Substitutions in a minibinder against a DUF2299 protein

A methionine on one strand of the target, a DUF2299 domain-containing protein from Sulfolobaceae, lies against several side chains of a 72-residue helical minibinder. Every structure and binding outcome here is computed by a predictive model, not measured.

Target sequence: MNSKSNDNKILEWVKELGLTTNTPPQAREPFHIVAIPPQNAGPALEIVRPPNQNIYLVVMGIGIHQAHQDGLRGMKQEDRKKFLTELKYDLLKMGVDFAFMPLEGEIPQAIQISRMLLAEDLTPNDFINAVYLVRNAGLYTIFKFSDTFGSTQNKFQAIRYT

Starting binder: MASDFERQENLTKREKAEAIFVILAGSFRRLMIFNKNASEGKKQRIRDEFAKLNERYLGDDPEISEMLKALF

Co-folded model of the target and the binder:
Amino acid sequence: MNSKSNDNKILEWVKELGLTTNTPPQAREPFHIVAIPPQNAGPALEIVRPPNQNIYLVVMGIGIHQAHQDGLRGMKQEDRKKFLTELKYDLLKMGVDFAFMPLEGEIPQAIQISRMLLAEDLTPNDFINAVYLVRNAGLYTIFKFSDTFGSTQNKFQAIRYT
Amino acid sequence: MASDFERQENLTKREKAEAIFVILAGSFRRLMIFNKNASEGKKQRIRDEFAKLNERYLGDDPEISEMLKALF
């Protein structure tokens, strides 16, 4: 009962932020939405409450375009390490939870960005701050790659939560 | 243009589990710090939520799952 009340608050807050929502067709969680920025202003983010849990996950998976992965492969090792290390430090400074995928290796395929919220005592400020934190970290990551390797003709794609 | 999802498919189960561990461990530490003055009941509810996340997402990798449990 309290979980469903929080679900409804989240839907209202997301709409007030100007994001459109849908439910993924194969969603299996009690609450799972995709929140889409207007006019492709960035990748979608997802908000999920897993089964039998009293939490919300605000997540954004950034898949790294093949052209950018190829750009990383073509860099000198020192320059590649510097670029990736600087990105990691920047994300740490923003305070978002993140992980490169894979964690180890020279070329990441994706970067998972997230913030977890307890449903217990959830406030509008906690939720809105989590959404902006995750969204800003995702946009920063996209701009960092685009500044270094050039924009692709493809739009950035969110990796679906699994 | 190739979809970003094509490259996601090349990650091993172990590599995905390692990324999940880093995210869950960081989230757990942050939530326990923010709630250090909360009731022992609330702190235990946080641990219980993370035990469920551990089983759901890391249960197939016992080595990594035990590493996360060690934080509780």

Each variant makes its substitutions in the working design, the best binder so far.

A2F replaces a binder loop alanine that has no steady target contact. Is predicted binding stronger or weaker? Much stronger, and A2F is kept. F2 rests against target Q112, while binder M1 gains target E29, P50 and I55. Some contacts elsewhere lapse, but the ring probably helps anchor the start of the chain.

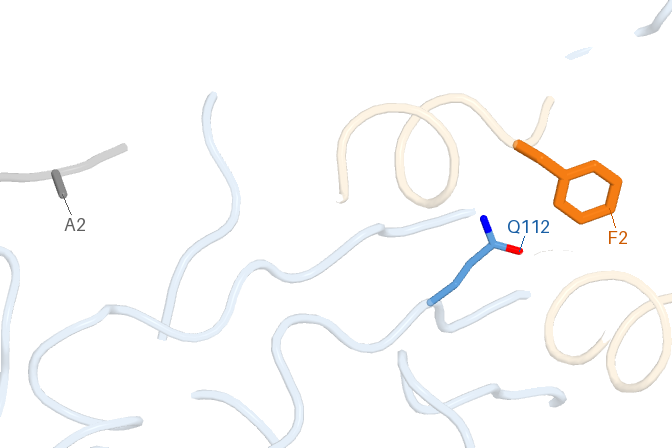
A2F beside target Q112, with the old binder overlaid on the new pose; the old side chain is gray, the new one orange and target residues blue. These views use one predicted model apiece and draw its polar contacts as dashes; the text counts only contacts that most of the models share.

K42R alters a lysine that touches target E120 and forms a salt bridge with D121, while K52E alters one that meets target N52 and Q53. The pair would impair recognition: true? True, severely so in the prediction, and no reliable pose emerges. Arginine's bulkier tip or the charge reversal could be responsible.

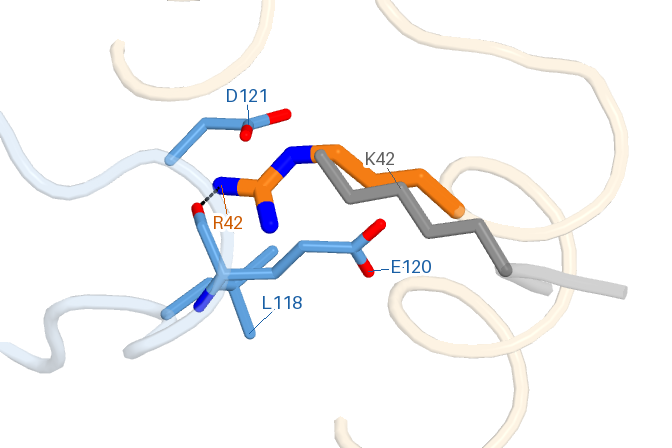
K42R with target L118, E120 and D121.

F5L replaces a ring lying on target M101 and Q112, and R45L removes the salt-bridge partner of target E120. Is predicted affinity left intact? No, it drops sharply, and the binder cannot be placed with confidence. The lost charge pair is a plausible cause, though neither substitution is tested alone.

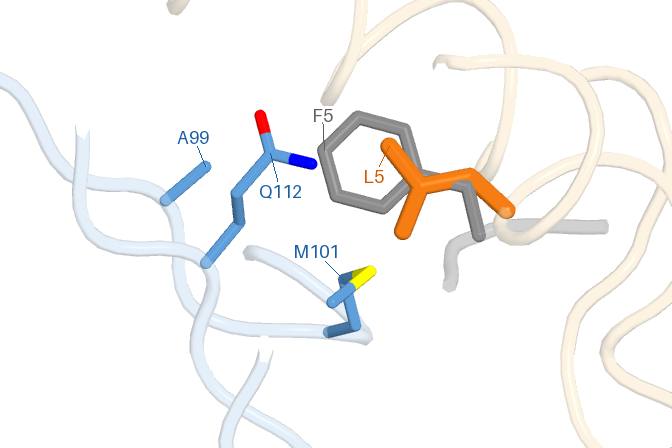
F5L overlaid on the earlier pose, with target A99, M101 and Q112.

A19V enlarges an alanine in the binder's second helix that touches target L103. Which word fits the modelled binding, stronger or weaker? Far weaker, with no dependable pose. Valine's branched side chain may crowd a close-fitting spot, and it also suits helices less well than alanine.

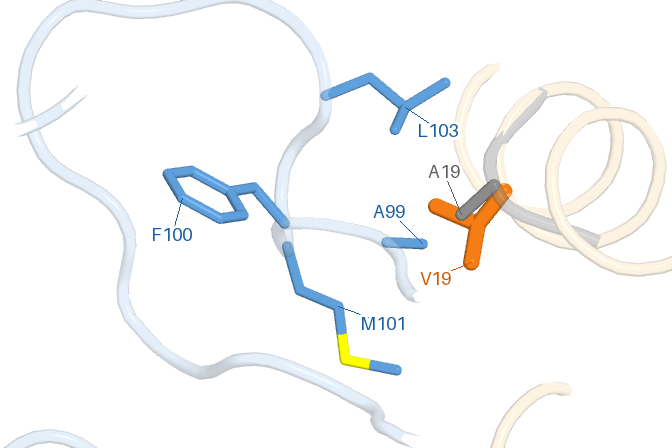
A19V among target A99, F100, M101 and L103.

F5I exchanges the first-helix ring on target M101 and Q112 for a branched aliphatic side chain. Is it true that recognition would suffer? Not true; it is predicted to improve, and F5I joins the working design. I5 keeps both partners, binder M1 reaches target V48, and binder Q8 hydrogen-bonds to target Q109. The smaller side chain may let its neighbors settle closer.

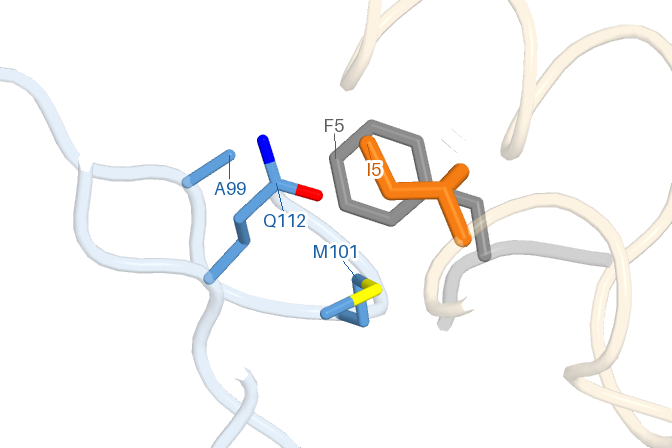
F5I with target A99, M101 and Q112.

M1T shortens a methionine nestled among target V48, P50, I55 and L57, and S27L enlarges a serine against target M116. Does predicted affinity hold? No, it falls steeply, leaving no trustworthy pose. Threonine may underfill the hydrophobic patch, leucine may crowd its neighbor, or both.

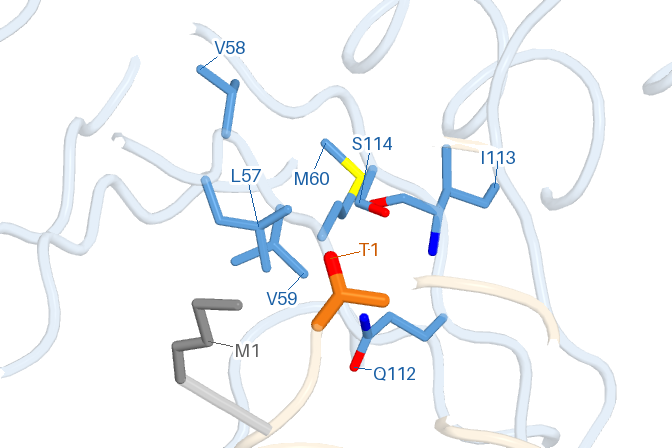
M1T overlaid on the earlier pose, with target residues including L57, V59, Q112 and S114.

D4F replaces an aspartate that bonds to target G61 and R160 but sits near the like charge of target E46. F34K replaces a ring with no steady contact. Stronger or weaker? Predicted binding is stronger, and both are carried forward. F4 lies against target G61, I62, M101, A110 and Y161, while K34 forms a salt bridge with target D126. Nonpolar burial and charge pairing may each contribute.

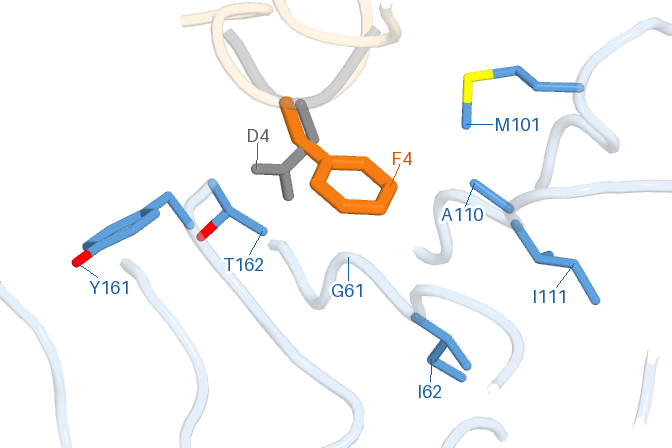
D4F with target residues including G61, I62, M101, A110 and Y161.

I23M puts a flexible side chain where isoleucine touches target D97, F98 and A99. Recognition would be impaired: true? Not true; it stays steady in the prediction, and the working design is unchanged. M23 keeps those partners and adds target Q112, so the two side chains apparently cover this strand similarly well.

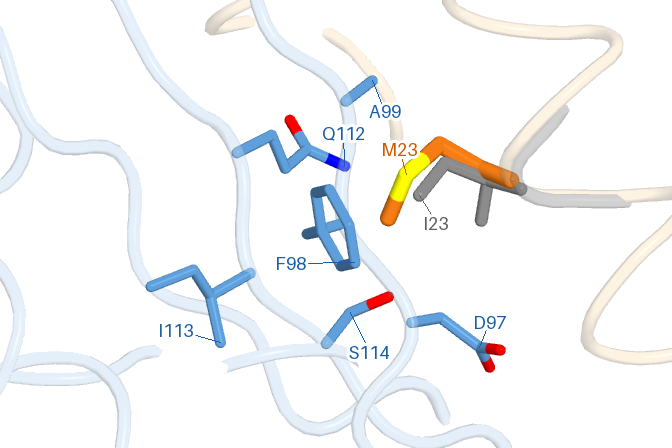
I23M beside target D97 to A99 and Q112 to S114.

N10H changes a loop residue that grazes target Q109, and R56Q shortens an arginine hydrogen-bonded to target P51 and Q53. Is computed affinity intact? Yes, it is about the same, and neither is kept. H10 bonds to the backbone of target M101, while Q56 holds target Q53 but loses P51. Gains and losses may cancel.

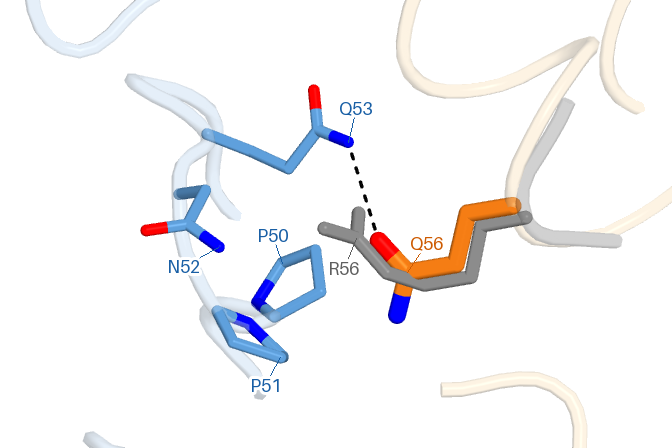
R56Q with target P50, P51, N52 and Q53.

I5V trims the isoleucine on target M101 and Q112. Should binding be stronger or weaker? Neither; it is predicted to be about equal, so isoleucine stays. V5 retains only target M101, suggesting that this position need not reach Q112.

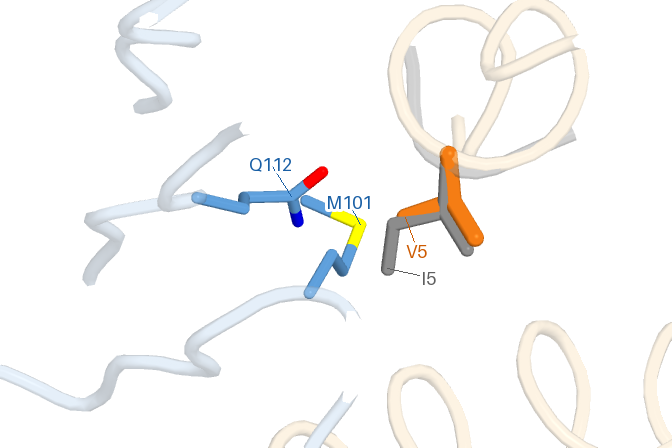
I5V with target M101 and Q112.

E18Y replaces a glutamate that just brushes target L103, and I23H puts a polar ring where isoleucine meets target D97, F98 and A99. Is it true that this harms recognition? No, modelled recognition holds level, and the pair is set aside. Y18 remains peripheral. H23 hydrogen-bonds to target S114 and the Q112 backbone, perhaps repaying the cost of burying a polar group.

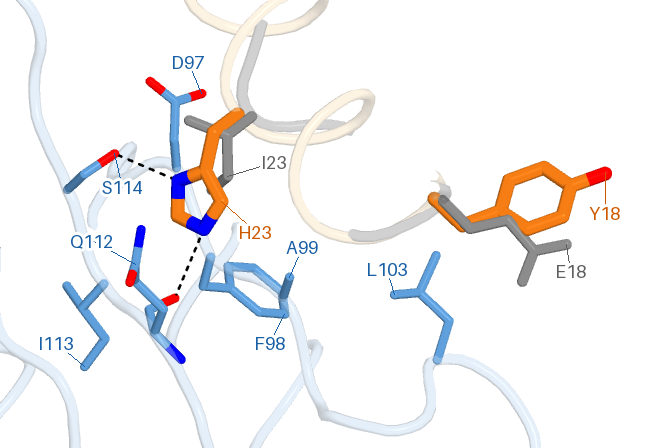
I23H and E18Y with target residues including F98, L103, Q112 and S114.

R7M replaces an arginine resting on target Y161, and L11T shrinks a loop leucine touching target M101, P102 and Q109. Is affinity preserved? Yes, the prediction is about level, and the working design stands. M7 has no steady partner and T11 keeps only target M101. Binder Q8 now meets target M101 and A110, which may compensate.

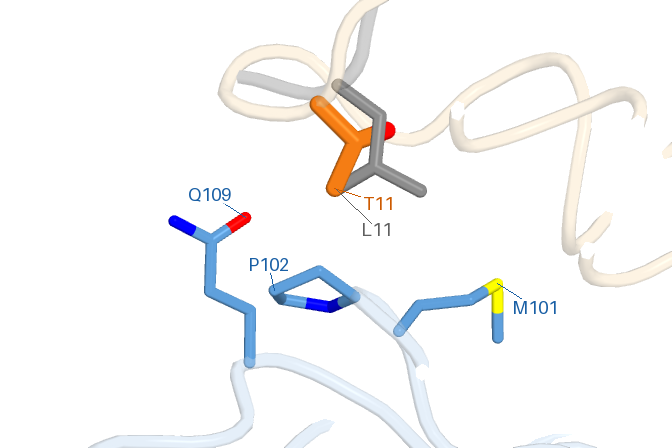
L11T with target M101, P102 and Q109.

M1W brings a bulky ring to the position that contacts target V48, P50, I55 and L57 and bonds through its backbone to target E29. Is expected binding stronger or weaker? Weaker. W1 keeps only target V48 and loses the hydrogen bond. A rigid ring probably cannot follow this surface as methionine does.

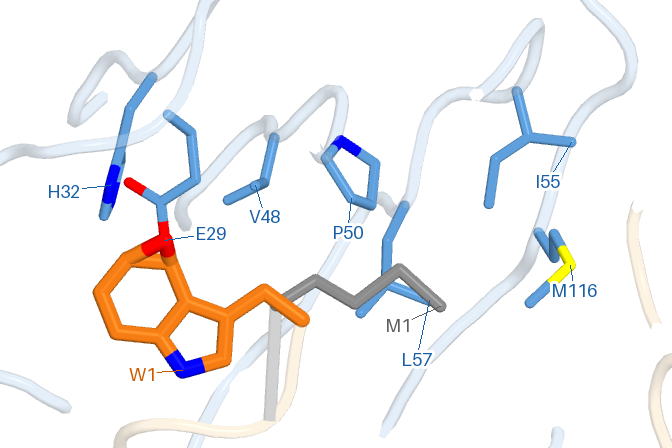
M1W with target residues including E29, V48, P50, I55 and L57.

I5Y enlarges the isoleucine on target M101 and Q112, while Y57M replaces a tyrosine skimming target E29 and P50. This would impair recognition: true? True, and the predicted loss is large. Y5 loses target M101, M57 makes no steady contact, and binder M1 leaves target E29, V48 and P50. Tyrosine may push the start of the chain out of register, though Y57M could share the blame.

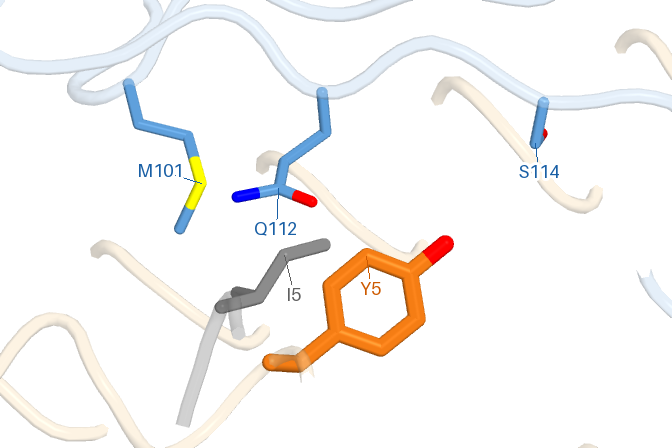
I5Y with target M101, Q112 and S114.

R7F changes the arginine on target Y161, and K42N removes the charge beside target E120 and D121. Does predicted affinity survive intact? No, it drops greatly, with no convincing pose. Since binder position 7 tolerated methionine in another pairing, the lost salt bridge is the likelier cause, but the new ring cannot be excluded.

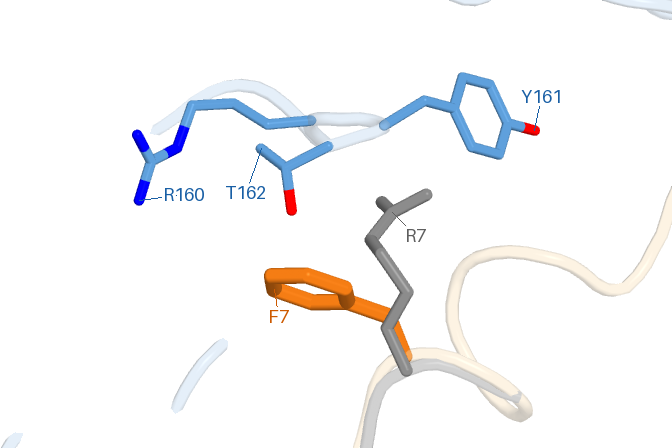
R7F with target R160, Y161 and T162.

R7K shortens that same arginine on target Y161, and L53Q puts a polar amide where leucine meets target Q53, I55 and M116. Stronger or weaker? Neither; computed binding is about equal, and the pair is not adopted. K7 has no steady contact, and binder Q53 keeps only target M116. The contacts do not explain why these losses cost so little.

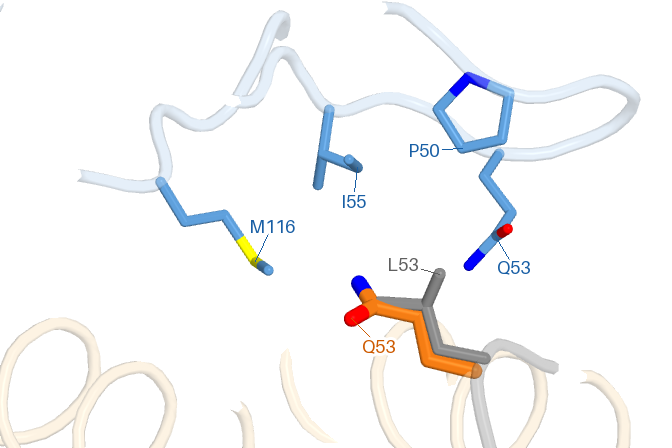
L53Q with target P50, Q53, I55 and M116.

The best design overall carries A2F, D4F, F5I and F34K, and is predicted to bind far better than the start.

Final binder: MFSFIERQENLTKREKAEAIFVILAGSFRRLMIKNKNASEGKKQRIRDEFAKLNERYLGDDPEISEMLKALF

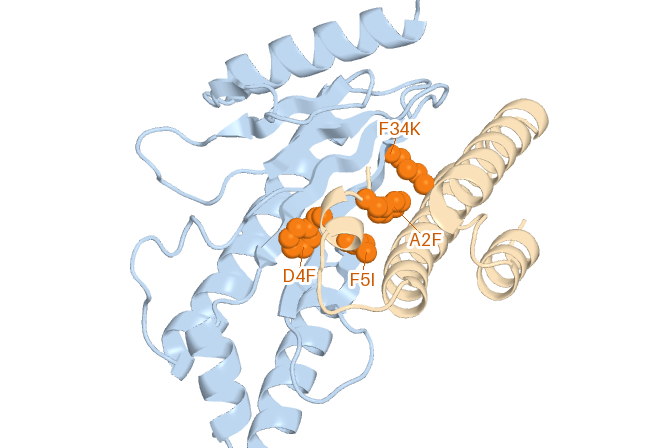
The final complex, with the target pale blue, the binder pale orange and side chains that differ from the start as orange spheres.

The predictions favor a hydrophobic start to the binder: flexible methionine at position 1 for the patch around target V48 and I55, phenylalanine at 2, and isoleucine or valine at 5 against target M101. Phenylalanine at 4 and lysine at 34, opposite target D126, are favored as a pair. The predictions also favor alanine at 19 and, on evidence from paired substitutions only, keeping binder K42 and R45 beside target E120 and D121. Position 23 accepts isoleucine, methionine or, alongside E18Y, histidine. The things to avoid are tryptophan at 1, valine at 19 and, less certainly, tyrosine at 5 or loss of the positive charges facing the target's acidic loop.